# Nanobody recognition of an Asp23/Gls24 family protein

The surface covered by this nanobody consists mainly of two helices, bordered by a short stretch of strand and neighbouring loops. It belongs to an Asp23/Gls24 family envelope stress response protein from Streptomycetaceae. All structures and outcomes described here come from computational prediction rather than from measurement.

Target sequence: MRQPAQRASSREMSVLARTTAGGAALAVPGVVDLQPGLLDAVAQVSGGLLPGRVPGVTTRVLDGVLHVDVQFRAAADHRVLDVARAVRTAVTAEVRERTGHQRVVVHVLVTDAGV

Starting nanobody: QVQLQESGGGLVQPGSSLRLSCAASGFTFGDYPMHWVRQAPGKGPEWVSLITMSGLYANYATSVKGRFSISRDNPSKTLYLQMNSLRPEDSAVYYCARRPPNSAGSGNHLNAFDYRGQGTQVTVSS

Structure prediction before any mutation:
């Protein structure tokens, strides 16, 4: 039976997943930066940065599946769909490796394709 | 507390190769994406490369893509930059850097990096 690291709480695993996802997305050619979404805006209104917050990245666990949402701006000289696919692949691989959580689904949203 | 020490620079001819190293201490190295940044005399800093925490993915500035290769060894807390086909315009002081915690949303902006070492000088001249 495979387990995530025994020391990590659900909260600690989520923080690790978010920081890992952010780093992985930024490594993909064609990603300019991460873009805050609605959940990031709500966190700002509630009085500052939460520990482990990564703007443009949120996580949630539903039915044992770790869902990772990544919102980013793509460079104008790259095909948006190719960048999005690469982000999903890179984030999935890094999050699985770093967290040990194998059931990972990555959702991407490109907020600006750099007209 | 956080320390980064760059080494491996030198004076070389165009077309040569160099391998830079960055020894890290004072933090959990494997929890941070790592970067190389360079600064030539009279110019602002230029981002060069990024590698993810696990080392599975890397990215490069267009000026060095295909010639430079970033890598890391997390057990030894060491970051590397293999520089091949060096050109005079690669001459600079090279720094390794990490991002401060909670700065991931800043992208690869140069003011988001934590520069701790003295850098290592690379000079490419005939």
């Amino acid at each position: 039976m495979r387990q995530p690291a025994q020391r990590a709480s659900s909260r600690e695993m989520s923080v690790l997943a978010r920081t890992t996802a952010g780093g992985a997305a930024l490594a993909v050619p064609g990603v300019v930066d991460l873009q805050p979404g609605l959940l990031d805006a709500v966190a700002q209104v509630s009085g500052g940065l939460l520990p482990g917050r990564v703007p443009g990245v949120t996580t949630r666990v539903l039915d044992g599946v770790l869902h990772v949402d990544v919102q980013f701006r793509a460079a104008a000289d790259h095909r948006v769909l190719d960048v999005a696919r690469a982000v999903r692949t890179a984030v999935t691989a890094e999050v699985r490796e770093r967290t040990g959580h194998q059931r990972v689904v990555v959702h991407v949203l490109v907020t600006d394709a750099g007209v | 507390q956080v320390q980064l020490q760059e080494s491996g620079g030198g004076l070389v001819q165009p077309g040569s190769s160099l391998r830079l190293s960055c020894a890290a201490s004072g933090f959990t190295f494997g929890d941070y994406p790592m970067h190389w940044v360079r600064q030539a005399p009279g110019k602002g800093p230029e981002w060069v490369s990024l590698i993810t925490m696990s080392g599975l993915y890397a990215n490069y500035a267009t000026s060095v893509k295909g010639r430079f290769s970033i890598s890391r060894d997390n057990p030894s807390k060491t970051l590397y930059l293999q520089m091949n086909s060096l050109r005079p315009e690669d001459s600079a002081v090279y720094y390794c850097a990490r991002r401060p915690p909670n700065s991931a949303g800043s992208g690869n902006h140069l003011n988001a990096f934590d520069y701790r070492g003295q850098g290592t000088q690379v000079t490419v001249s005939s």

Residues are numbered sequentially along each chain, without an antibody numbering scheme. Each round compares a variant with the parent sequence, meaning the best design up to that point.

## CDR3 and CDR1 at the helical face

The first round makes the swap R99M in CDR3, and the variant is expected to be a weaker binder. The original arginine only grazes target L26, and the methionine variant cannot be placed reliably on the target. So faint a contact does not explain the loss, and R99 stays.

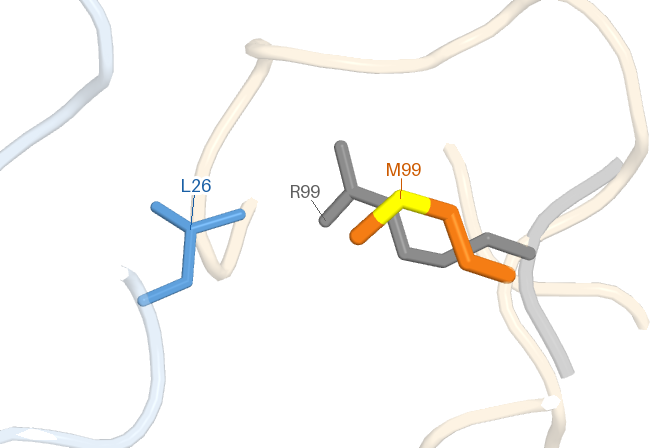
R99M is shown near target L26, with the old side chain in gray, the new one in orange and the target in blue. Dashes in these pictures mark polar contacts in a single prediction; the description keeps to bonds found in a majority of the models.

With A104Y, also in CDR3, the nanobody is expected to be a much stronger binder. Alanine scarcely reaches target L26, L34 and V54, whereas tyrosine lies against them and extends to T19, G22 and G23 on the first helix. Glycines leave a helix's backbone exposed, so the ring probably gains by covering this flat patch and the hydrophobic side chains beside it. A104Y enters the parent sequence.

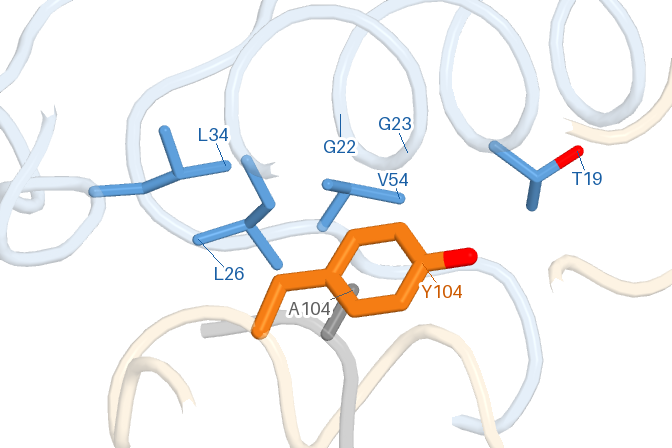
A104Y is shown with target T19, G22, G23, L26, L34 and V54.

The pair G30S+N102F gives what is expected to be a stronger binder. Binder position 30 keeps its backbone hydrogen bond to target R98, and position 102 still only brushes target R53 and P55. Elsewhere, binder M53 gains a backbone hydrogen bond to target E94, while binder Y57 stops resting against that glutamate. A subtle adjustment of CDR2 may be responsible, but neither swap can be credited alone. Both are carried forward.

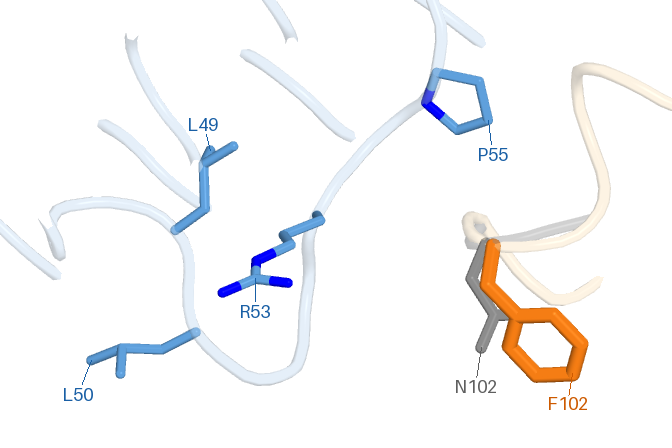
N102F is shown with the target's L49, L50, R53 and P55.

## CDR2 and CDR1 across the two helices

L56I, in CDR2, is expected to make a much weaker binder. Leucine rests on target A93, and isoleucine reaches E94 as well, but the nanobody shifts position. Binder M53 and F102 pick up contacts, while those of binder M53, Y57 and N59 with target T19, A93 and A27, respectively, disappear. Branching next to the backbone may disturb how CDR2 sits, and the parent sequence keeps leucine.

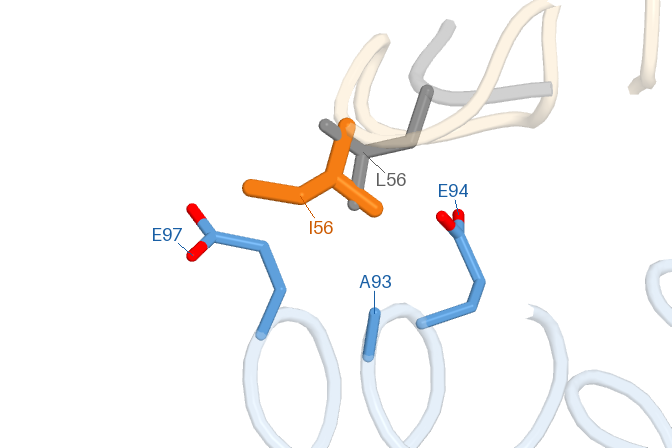
L56I is shown beside target A93, E94 and E97.

The next round introduces P33V in CDR1, and a stronger binder is expected. Proline hardly meets target G23, whereas valine fits against it. A compact hydrophobic side chain plausibly fills the space over this helical glycine, and the swap is retained.

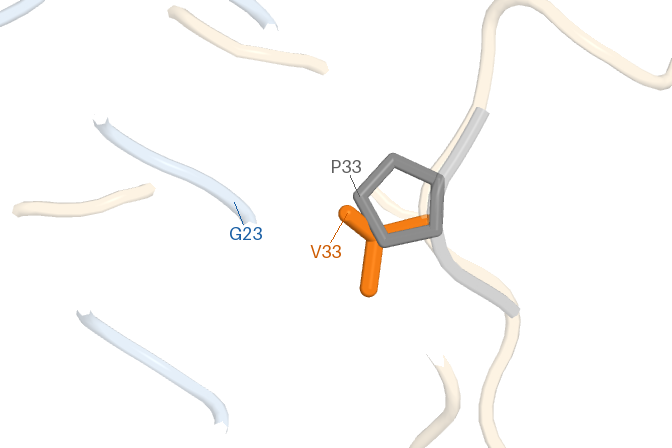
P33V is shown opposite target G23.

After D31E, the nanobody is expected to bind about as well as before. The salt bridge from binder D31 to target R98 dwindles to a marginal contact, and binder S54 loses its backbone hydrogen bond to target E94. These losses are not reflected in the outcome, which suggests that the salt bridge is dispensable here. D31 remains.

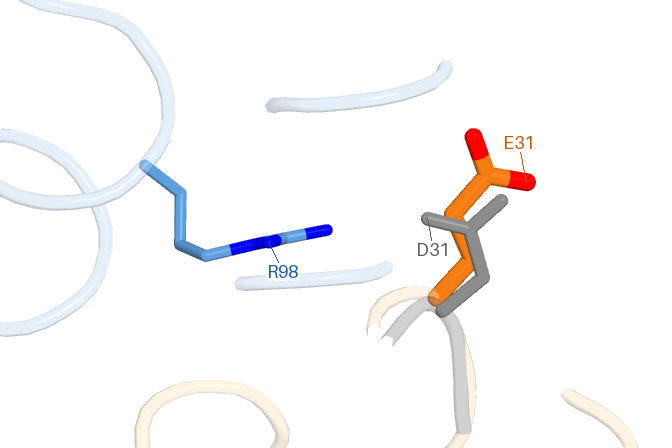
D31E is shown near target R98.

The CDR2 swap T52H yields a variant expected to be a far weaker binder. Threonine sits against target E94 and hydrogen bonds to it. Histidine bonds instead to the backbone of target T20 and A24 and presses on G23, A24 and E94. Meanwhile, binder M53 loses its packing against target T19 and R98, and binder S54 its backbone bond to E94. The ring appears to make its contacts at its neighbours' expense, and it is not kept.

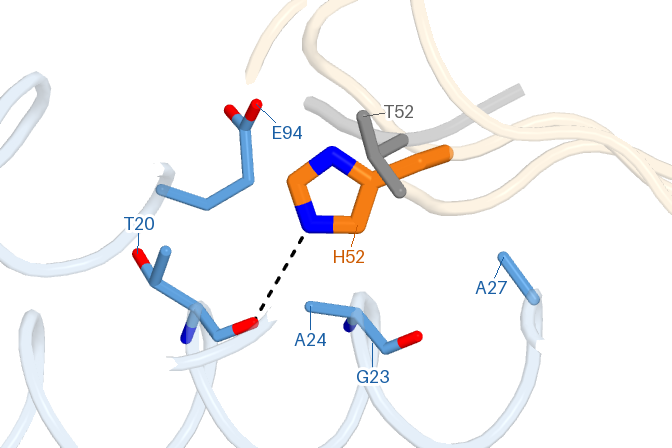
T52H is shown among target T20, G23, A24, A27 and E94.

With T52R at the same position, a much weaker binder is again expected. Threonine's hydroxyl, a partner of target E94, is removed, and no dependable arrangement of the complex emerges. Together with the histidine result, this suggests a confined site suited to a small polar residue, and T52 stays.

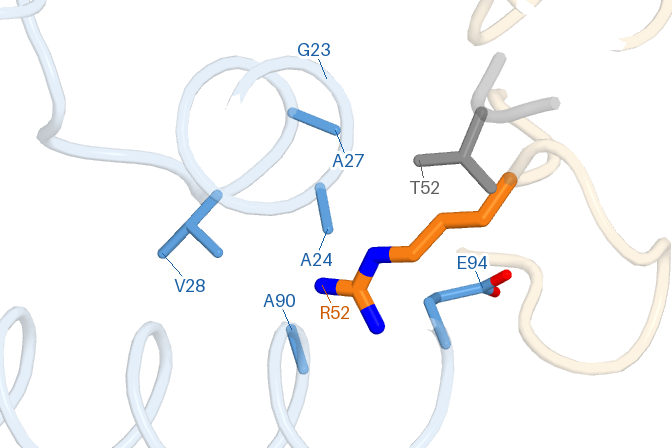
T52R is shown with target G23, A24, A27, V28, A90 and E94.

## CDR3 and CDR2 around target L26 and E94

R99I revisits the base of CDR3 and is expected to give a much weaker binder. Arginine's glancing contact with target L26 goes, and isoleucine finds no lasting partner. Further along the loop, binder Y104 loses its packing against target T19 and its hydrogen bond to that residue's backbone. R99, which is retained, may therefore act indirectly by supporting the shape of CDR3.

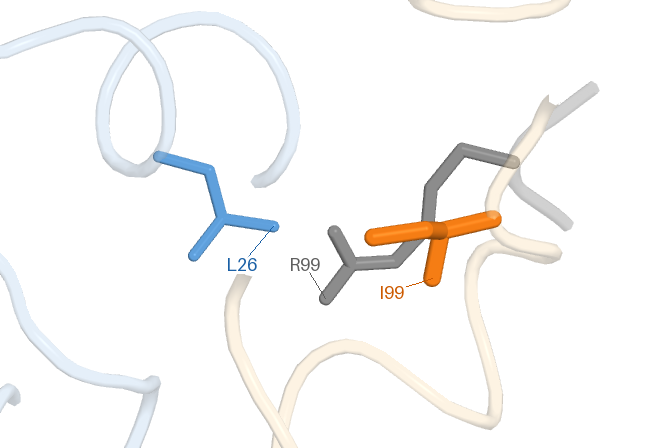
R99I is shown near target L26.

The variant carrying A58L+R99Y is expected to be a far weaker binder. Tyrosine does settle against target L26, while leucine gives up alanine's slight contact with target A27. The nanobody moves, gaining contacts at target V28, E94 and E97 but losing others at T19, A27 and A93. The two swaps cannot be separated, although the result fits a structural role for arginine at binder position 99. Neither is adopted.

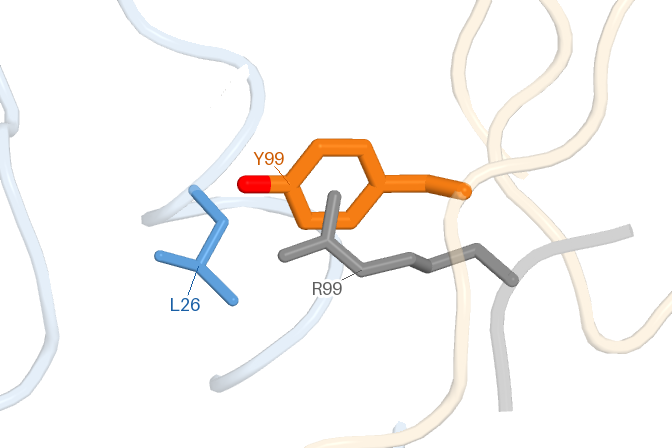
R99Y is shown with target L26.

For L50I+Y104D, the expectation is a much weaker binder. Isoleucine preserves the contacts of binder L50 with target L26 and A27. Aspartate keeps none of the tyrosine's interactions, which include the hydrogen bond to target T19 and a main-chain pairing with L34. The complex rearranges, bringing binder F102 onto target G22, L26 and L34 and taking binder P101 off T19. A short, charged side chain facing a nonpolar patch is the likelier cause, though it is not tested alone. The parent sequence stands.

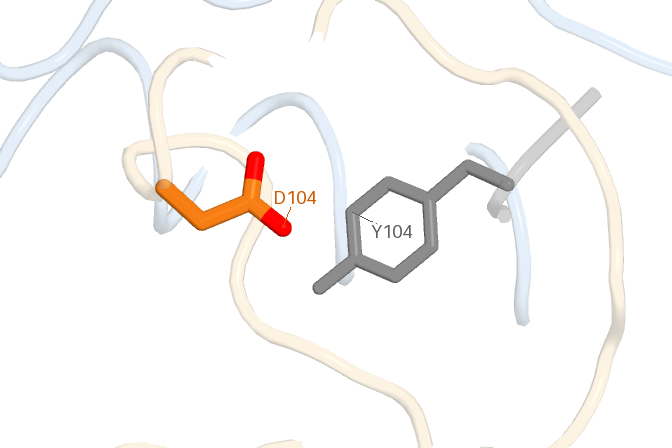
Y104D is shown with the old binder laid onto the new pose, where no target residue is near enough to draw.

S54N+Y104E is likewise expected to produce a far weaker binder. In the parent sequence, binder S54 hydrogen bonds to target E94 through both backbone and side chain and leans on R98, while binder Y104 links the first helix to the strand. The variant's placement is too uncertain for new contacts to be read. Disruption at either site could account for the outcome, and both swaps are dropped.

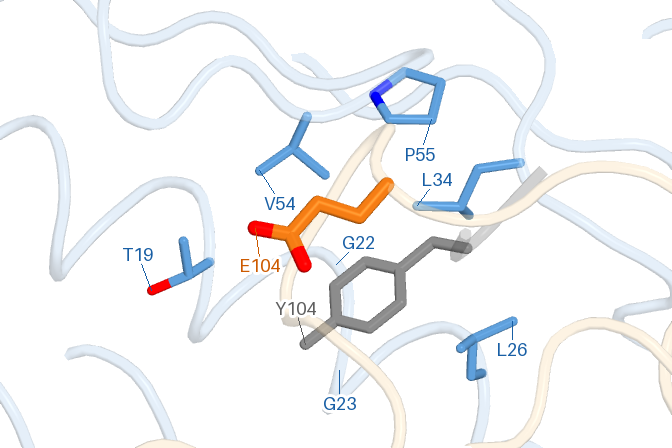
Y104E is shown with the variant laid onto the earlier design's pose, among target T19, G22, G23, L26, L34, V54 and P55.

## The rim near target E97 and R98

Combining L56H+G105H gives what is expected to be a much weaker binder. Binder L56, which in this parent sequence lies against target E97, becomes a histidine that hydrogen bonds to it. Binder position 105 loses its faint contacts with target L34 and P55, keeping only D33. Binder Y104 also loses packing against target T19 and G23, as does binder T52 against E94. The flexible glycine may help seat the adjacent tyrosine, but either swap could be at fault, and neither is kept.

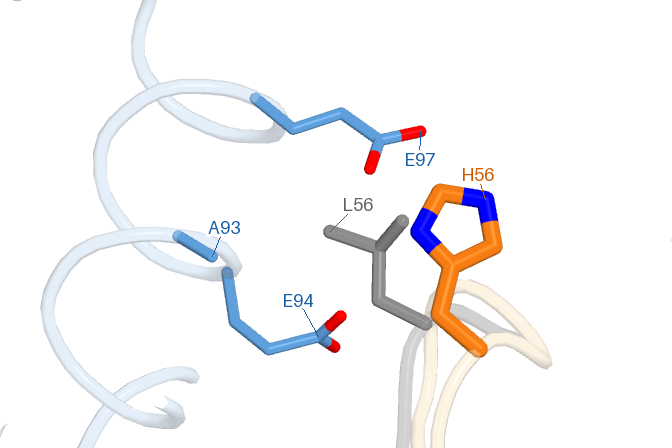
L56H is shown beside target A93, E94 and E97.

S30Y, in CDR1, is expected to leave the nanobody neither a stronger nor a weaker binder. The backbone hydrogen bond to target R98 persists, and the ring adds contact with that arginine to no evident benefit. Glycine, serine and tyrosine all support this bond, consistent with a tolerant position. S30 stays.

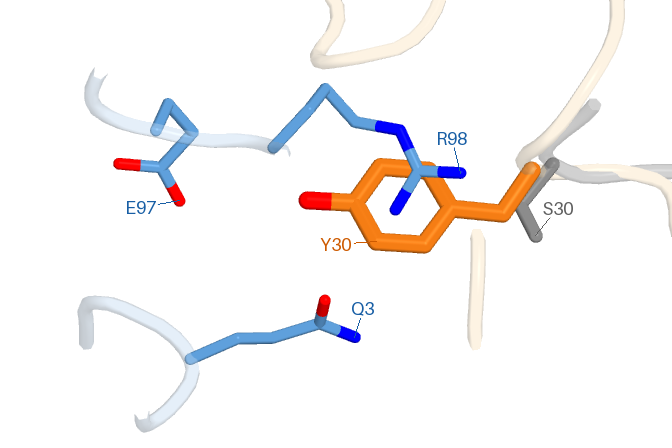
S30Y is shown with target Q3, E97 and R98.

With S54K+Y57I in CDR2, a far weaker binder is expected. Serine's bonds to target E94 and contact with R98 vanish, along with tyrosine's cover of target A90 and A93, and neither replacement engages the target consistently. Binder N59 and Y104 also lose packing against target A27 and T19, respectively. Lysine may be too long to use the nearby glutamate, and isoleucine too small to replace the ring, but their effects are not separated. Both are discarded.

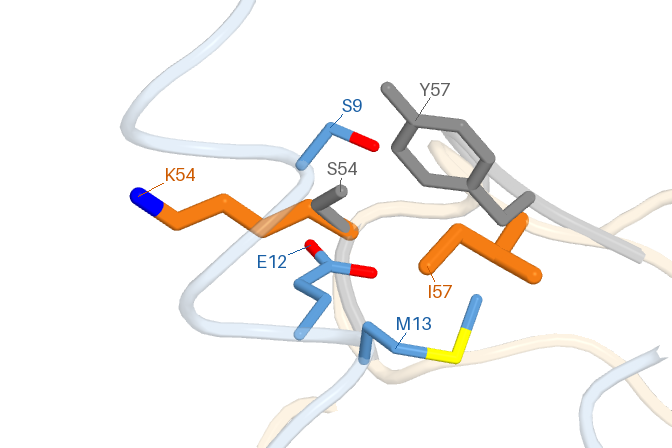
S54K+Y57I is shown with the old binder laid onto the new pose, near target S9, E12 and M13.

## The interface as a whole

The best design in the series carries G30S+P33V+N102F+A104Y. It is expected to be a much stronger binder than the starting nanobody, and its interface is predicted with confidence.

Final sequence: QVQLQESGGGLVQPGSSLRLSCAASGFTFSDYVMHWVRQAPGKGPEWVSLITMSGLYANYATSVKGRFSISRDNPSKTLYLQMNSLRPEDSAVYYCARRPPFSYGSGNHLNAFDYRGQGTQVTVSS

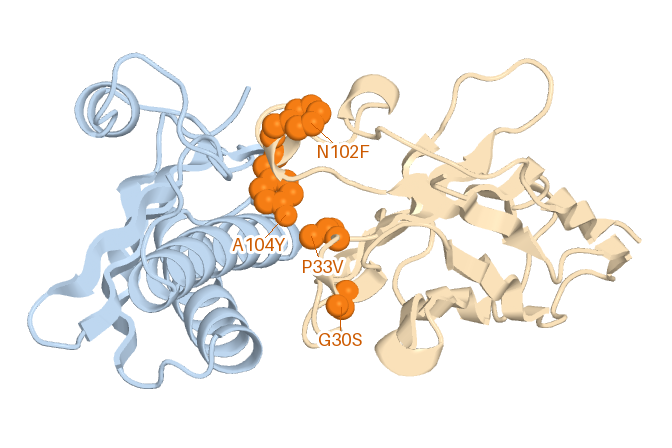
The final complex is shown with the target in pale blue, the binder in pale orange and the side chains that differ from the start as orange spheres.

The predictions favor a tyrosine at binder position 104, covering target G22, G23, L26, L34 and V54 and bonding to the backbone of T19. They also favor a compact hydrophobic residue, valine, at binder position 33 over target G23. In CDR2, they prefer small hydroxyl side chains at 52 and 54 around target E94, flanked by the binder's M53, L56 and Y57, although the evidence for 54 and 57 comes from paired swaps. Binder S30 and F102 are supported only as a pair, and positions 30 and 31 tolerate some variation beside target R98.

The changes to avoid, by the same predictions, are bulk at binder position 52, isoleucine at 56, hydrophobic replacements for R99 and, probably, acidic residues at 104. On this surface, a new local contact tends not to compensate for loosening the binder's hold on the first helix around target T19.